The target is human spectrin beta chain, non-erythrocytic 5 (SPTBN5): TPTMEGSLEFKQHLLPGGRQPSSSSWDSCRGNLQGSSLSLFLDERMAAEKVASIALLDLTGARCERLRGRHGRKHTFSLRLTSGAEILFAAPSEEQAESWWRALGSTAA

The starting binder is a 122-residue nanobody: EVQVVESGGGLVQPGGSLRLSCAASGFSLSTSGMSVGWYRQAPGNQHERVATILRGGLTWYPDSVKGRFTISRDNAKNTGYLQMNSLKSEDTAVYYCATQGDTMVVTIWDYWGQGTQVTVSS

In silico complex, binder last:
Amino acid sequence: TPTMEGSLEFKQHLLPGGRQPSSSSWDSCRGNLQGSSLSLFLDERMAAEKVASIALLDLTGARCERLRGRHGRKHTFSLRLTSGAEILFAAPSEEQAESWWRALGSTAA
Amino acid sequence: EVQVVESGGGLVQPGGSLRLSCAASGFSLSTSGMSVGWYRQAPGNQHERVATILRGGLTWYPDSVKGRFTISRDNAKNTGYLQMNSLKSEDTAVYYCATQGDTMVVTIWDYWGQGTQVTVSS
């Protein structure tokens, strides 16, 4: 049973090593937080069937920050991984963004 | 040094076809195969994900291209492909290829190409 699951938009802001991607924009996924891992699935069907995620993010040592309406979205937070990669997330509501932020922050600690 | 290079773009009439290639070098593929994502961006628009093939071979398409675009790969050549049929003027964009490295690590896409222009015009 996941600690938290839901629809998210994401934007890869920095690559590993802190490098800028040559192109980046918001994309959609279904997020699934289990243990110290955040899985991103392409849609709800793939998440429900637990078939191949597009990403499996290790949250150990990660930092999670609430953002206030940056990058063209309102309900956002960021996740900075120990690799130097940084992913921005947007939730459908402020309540959900807060819930994700709290869940990710407690897992990363 | 990892490199990802797109090719196959060009000018085509509406209803035509193009095949894009995404050649990756500088790393070995996993036994599950190459993971490839194709994105596009027209001037003034956001990026749009138009096809994904995951390491296990599962594919994904948005409704806007489903039935017209087909993603595939040749693991022996470290090359992904995007077959685009029944092209429309709305498909005009720079197309970008993205790939993951040889592990499912801490990021979504590890490497991106520079893009290839596709123009659909009569």
């Amino acid at each position: 049973t996941p600690t938290m699951e839901g629809s998210l938009e994401f934007k890869q802001h920095l690559l590993p090593g802190g490098r800028q991607p040559s192109s980046s924009s918001w994309d959609s996924c279904r997020g699934n937080l289990q243990g110290s891992s955040l899985s991103l699935f392409l849609d709800e069907r793939m998440a429900a069937e637990k078939v191949a995620s597009i990403a499996l993010l290790d949250l150990t040592g990660a930092r999670c920050e609430r953002l206030r309406g940056r990058h063209g979205r309102k309900h956002t937070f960021s996740l900075r991984l120990t690799s130097g990669a940084e992913i921005l997330f947007a939730a459908p509501s402020e309540e959900q963004a807060e819930s994700w932020w709290r869940a990710l922050g407690s897992t990363a600690a | 040094e990892v490199q990802v290079v797109e090719s196959g773009g060009g000018l085509v009439q509406p209803g035509g076809s193009l095949r894009l290639s995404c050649a990756a070098s500088g790393f070995s593929l996993s036994t599950s195969g190459m993971s490839v994502g194709w994105y596009r961006q027209a001037p003034g628009n956001q990026h749009e994900r138009v096809a994904t093939i995951l390491r296990g071979g599962l594919t994904w398409y948005p409704d806007s291209v489903k039935g017209r675009f087909t993603i595939s790969r040749d693991n022996a050549k470290n090359t992904g492909y995007l077959q685009m049929n029944s092209l429309k003027s709305e498909d005009t964009a720079v197309y970008y290829c993205a790939t993951q490295g040889d592990t499912m690590v801490v990021t979504i896409w590890d490497y991106w190409g520079q893009g290839t222009q596709v123009t659909v015009s009569s």

The site spans target strands carrying F10, Q12, D27, I54 to D58 and I87, loops around P16 to S25, L42, A52 and S83, and the helical M46. The nanobody meets it with CDR2, CDR3 and part of its framework. Numbering runs sequentially along each chain and follows no antibody scheme. Every structure here, and every verdict on whether a swap helps, hurts or leaves binding alone, is computed rather than measured.

Round 1 makes the swaps V105Y and T107A in CDR3, where V105 only grazes target L56 and T107 rests on target P16. Predicted affinity is far higher, and this becomes the working design. Y105 lies against target L56 and forms a backbone-to-backbone hydrogen bond with target D58, while A107 keeps the proline contact. The ring probably helps seat the loop along the strand, though the two swaps are not tested separately.

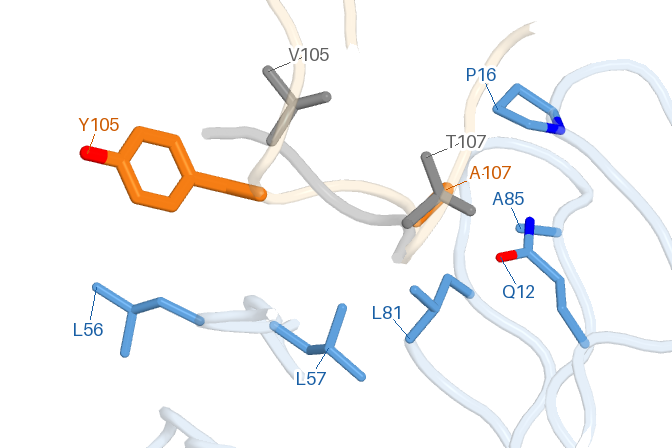
T107A and V105Y near target P16 and L56, with old side chains gray, new ones orange and target residues blue. Dashes in these pictures mark polar contacts in a single prediction; the text counts only contacts that most of the models share.

Round 2 pairs Y105V with W109Y. Binder Y105 holds target L56 and D58, and W109 leans on target I54 while its backbone bonds to target Q12. The calculation strongly disfavors the pair, and it is dropped. The binder shifts, leaving V105 against target A55 and Y109 scarcely reaching target S23. Shrinking both large side chains may unseat CDR3.

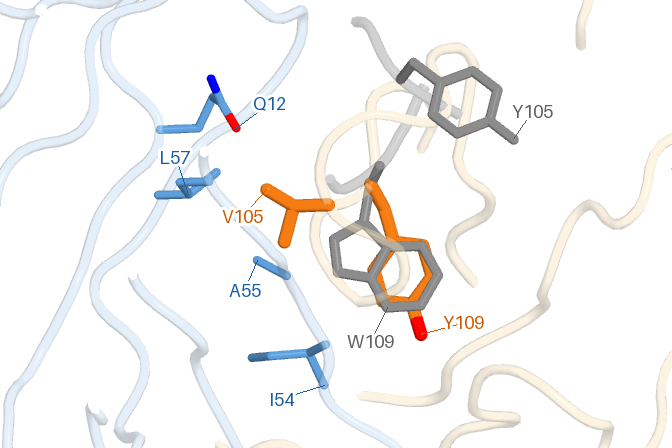
Y105V and W109Y near target Q12, I54 and A55, with the old binder laid onto the new pose.

Round 3 tries L58V, Y105W and D110E. In CDR2, L58 touches target A52; in CDR3, Y105 meets target L56 and D58, and the D110 backbone bonds to target R19. The variant is expected to be a weaker binder and is set aside. W105 preserves the tyrosine's contacts, but V58 moves to target V51 and E110 trades the backbone bond for contact with target P16. The cost may lie in those rearrangements, although the bulkier ring cannot be excluded.

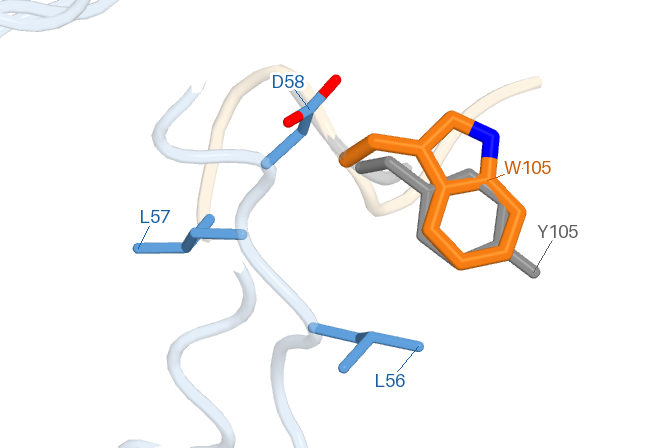
Y105W beside target L56, L57 and D58.

Round 4 makes W109Y alone, replacing the tryptophan that engages target I54 and Q12. Predicted affinity is much lower, so W109 stays. The tyrosine finds no stable partner, the binder shifts, and its framework H47 loses target S23 and S24. This swap is enough to cause a loss like that of round 2. The broad indole probably sets the loop's position in a way the smaller, more polar phenol cannot.

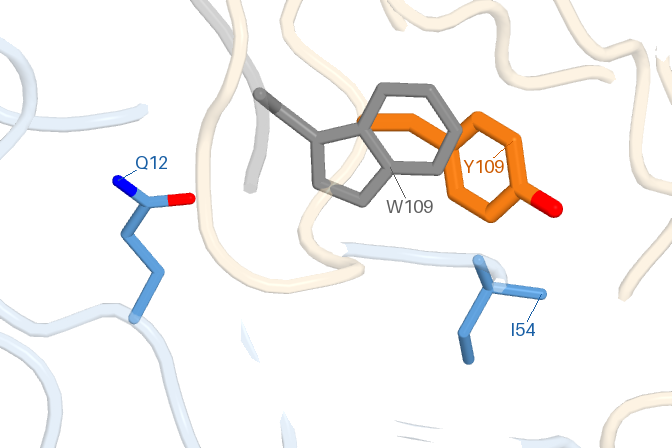
W109Y with target Q12 and I54.

Round 5 combines Q100L, D110F and Y111E in CDR3. Q100 hydrogen-bonds to the backbone of target I54, the D110 backbone bonds to target R19, and Y111 brushes that same arginine. The set is predicted to weaken binding greatly and is not kept. L100 touches target I54, F110 reaches target F10 and Q12, and E111 forms a salt bridge with target R19 and bonds to target S22. These contacts come in a shifted pose and apparently do not repay what is lost, including a hydrogen bond that leucine's side chain cannot make.

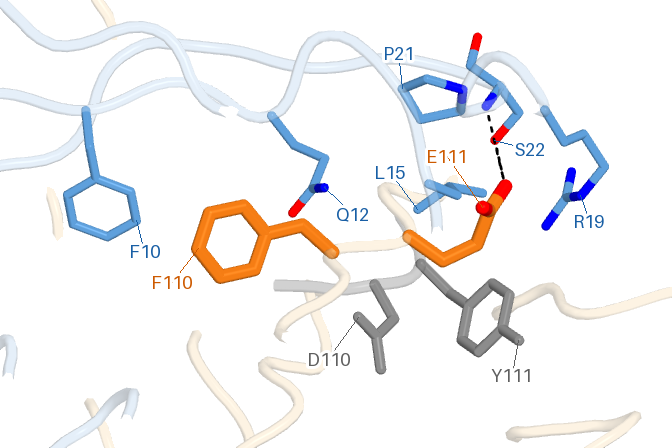
D110F and Y111E near target F10, Q12, R19 and S22, with the old binder superimposed on the new pose.

Round 6 introduces Q100H and I108V. Binder Q100 bonds to the target I54 backbone, and I108 nestles among target F10, L40, I54 and I87. The calculation slightly disfavors this variant, leaving the working design as it is. H100 retains the hydrogen bond, while V108 picks up target A55 but loses L40 and I87. Valine, one carbon smaller, probably fills this hydrophobic patch less fully.

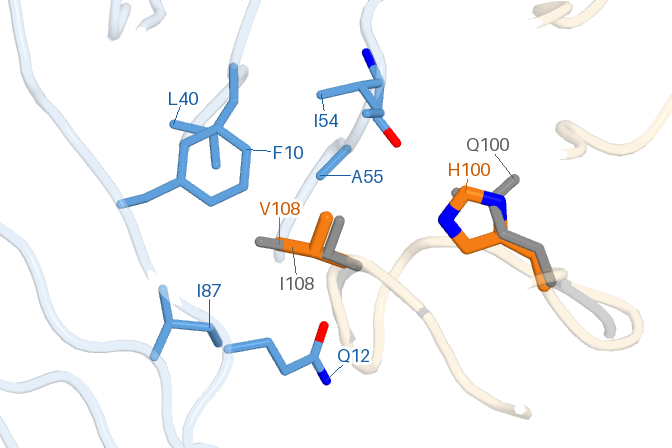
I108V and Q100H among target F10, L40, I54, A55 and I87.

Round 7 brings L54V, Q100R and V106R. L54 in CDR2 contacts target L42, M46, A52 and I54, Q100 bonds to the target I54 backbone, and V106 in CDR3 sits against target S83. Predicted affinity is higher, and all three swaps enter the working design. V54 keeps only target M46 and A52, R100 preserves the backbone bond, and R106 adds target P16 while holding S83. Arginine's long aliphatic stem may supply useful packing against the proline, but no single swap can be credited.

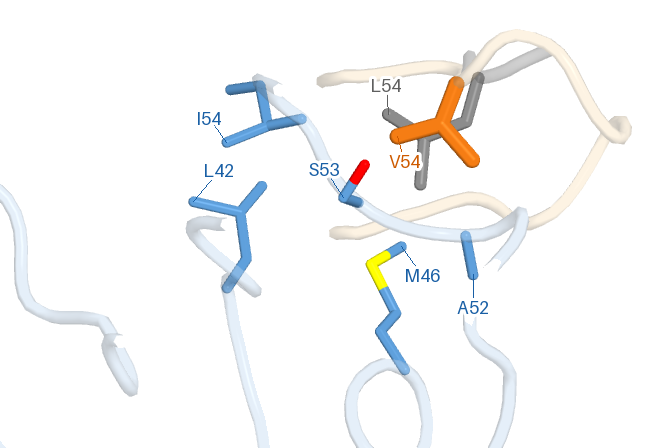
L54V near target L42, M46, A52 and I54.

Round 8 tests V54L with W109M. Binder V54 touches target M46 and A52, and W109 still engages target I54 and Q12. A far weaker binder is expected, and neither swap is retained. In the displaced pose, L54 touches target A52 and M109 only skims target Q12 and P16. Since leucine at 54 served in earlier working designs, the likelier cause is that flexible methionine cannot stand in for the flat, rigid indole.

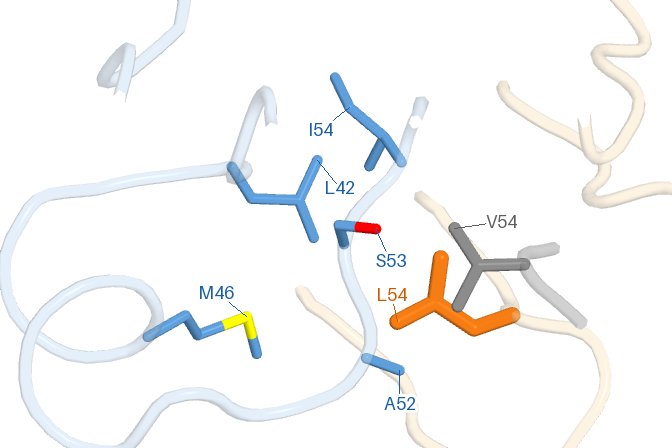
V54L near target L42, M46, A52 and I54.

Round 9 applies V54L, Y105E and R106V. Beforehand, V54 meets target M46 and A52, Y105 runs along target L56 and D58, and R106 spans target P16 and S83. The combination is heavily disfavored by the calculation and discarded. The binder moves, placing L54 on target I54, E105 on target P16, and V106 on target L57 and L81. Two swaps restore previously tolerated residues, so suspicion falls on glutamate, a poor match for a leucine and a nearby acidic aspartate.

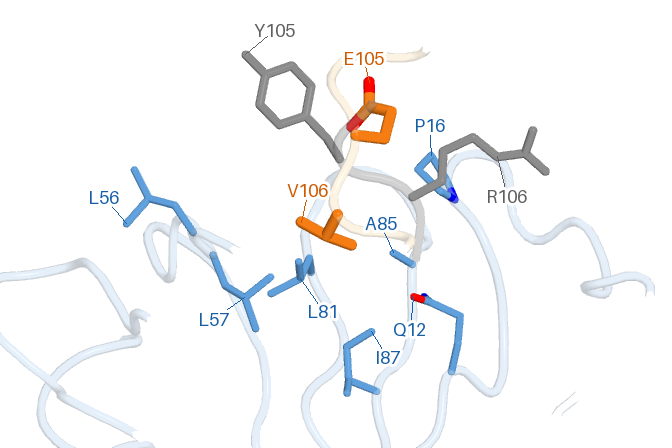
R106V and Y105E near target P16, L56, L57 and L81, with the old binder overlaid on the new pose.

Round 10 makes W60T and Y105F. W60 in CDR2 rests on target L42, and Y105 on target L56 and D58. Predicted affinity is essentially unchanged, and the working design stands. T60 touches target L42 and M46, while F105 keeps the contact with target L56 and the backbone bond to D58. This suggests that neither the hydroxyl at 105 nor a large ring at 60 is essential.

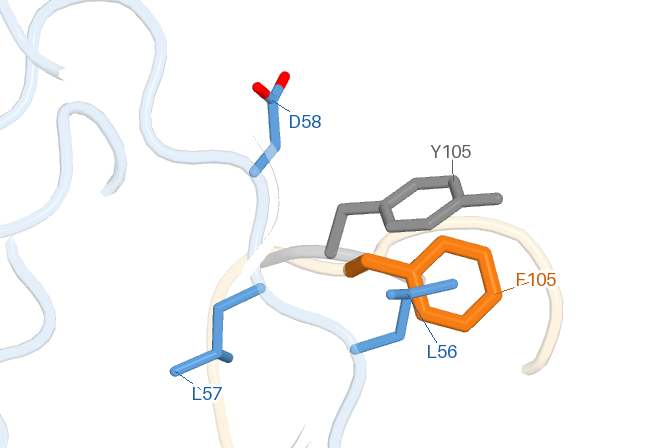
Y105F alongside target L56, L57 and D58.

Round 11 couples W60Y with R100V, changing the residues that touch target L42 and bond to the target I54 backbone, respectively. These swaps are predicted to weaken binding and are left behind. Y60 adds target D43, M46 and a bond to the A52 backbone, but V100 has no lasting contact and binder W109 loses target I54. Losing the hydrogen-bonding side chain at 100 plausibly outweighs the gains in CDR2.

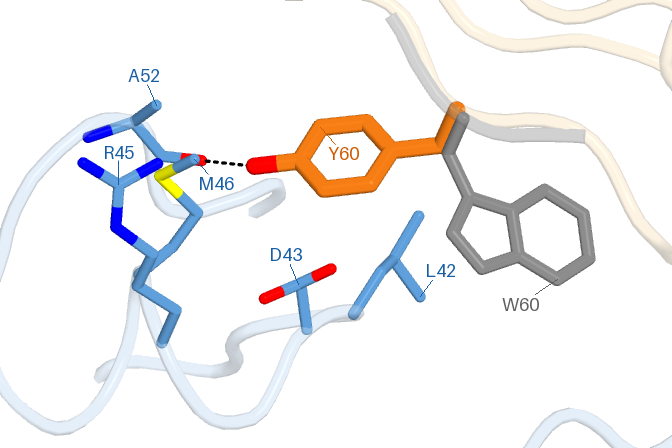
W60Y among target L42, D43, M46 and A52.

Round 12 makes L58Y and W60N in CDR2, where L58 contacts target M46 and A52 and W60 contacts target L42. The calculation favors the pair, and the variant becomes the working design. Y58 covers target V51 and A52, N60 stays on target L42, and framework R49 regains contact with that leucine. The ring may suit the small hydrophobic loop residues while the smaller neighbor leaves room, though their contributions are not separated.

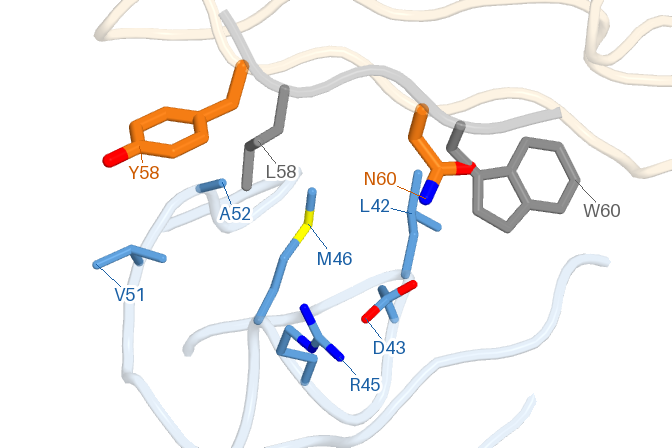
L58Y and W60N near target L42, M46, V51 and A52.

Round 13 tries Y58F, A107I and D110Q. Y58 lies over target V51 and A52, A107 touches target P16, and the D110 backbone bonds to target R19. Predicted affinity falls sharply, and the swaps are dropped. The binder cannot be placed reliably, so contacts offer no explanation. Crowding by the branched isoleucine is one possibility.

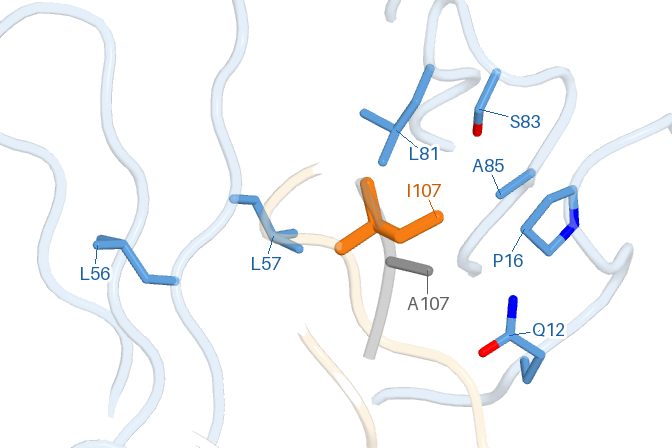
A107I with target Q12, P16, L57 and L81.

Round 14 introduces A107H and Y111Q, at binder positions resting on target P16 and R19, respectively. This variant is expected to be a much weaker binder and is not adopted. Again there is no trustworthy pose to interpret. Both this round and round 13 enlarge residue 107, hinting at limited space, but both also carry other swaps.

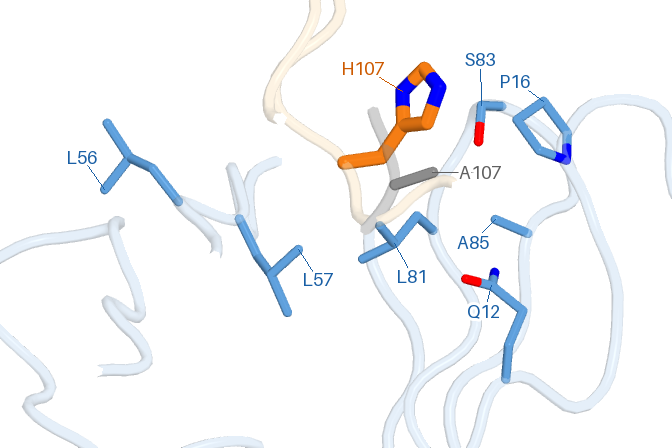
A107H with target Q12, P16, L57 and L81.

The best design overall comes from round 12 and carries L54V, L58Y, W60N, Q100R, V105Y, V106R and T107A. Its modelled interface is confident, and its predicted affinity is far higher than that of the start.

Its sequence is: EVQVVESGGGLVQPGGSLRLSCAASGFSLSTSGMSVGWYRQAPGNQHERVATIVRGGYTNYPDSVKGRFTISRDNAKNTGYLQMNSLKSEDTAVYYCATRGDTMYRAIWDYWGQGTQVTVSS

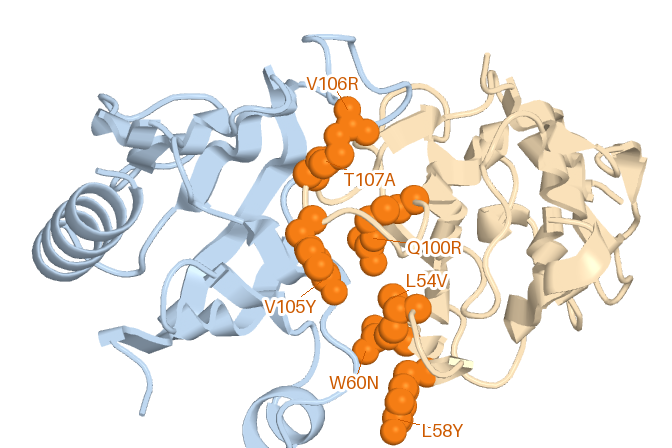
The whole final complex, with the target pale blue, the binder pale orange and side chains that differ from the start as orange spheres.

Against this target, the predictions favor a CDR3 that combines hydrophobic packing with backbone hydrogen bonds. The clearest preference is tryptophan at binder position 109, against target I54. Evidence from combined swaps supports tyrosine or phenylalanine at 105 over target L56, a hydrogen-bond donor at 100 for the target I54 backbone and, mildly, isoleucine at 108 near target F10 and I87. Arginine at 106 and a small residue at 107 appear to suit target P16.

CDR2 is more permissive, with the favored binder combination V54, Y58 and N60 covering target L42, V51, A52 and I54. Framework H47 and R49, never swapped, add a hydrogen bond to target S23 and a salt bridge to target D27. The predictions argue against replacing binder W109 and, less directly, against valine or glutamate at 105, aliphatic residues at 100 and bulk at 107. They also disfavor every variant here that gains contacts at the price of shifting the pose.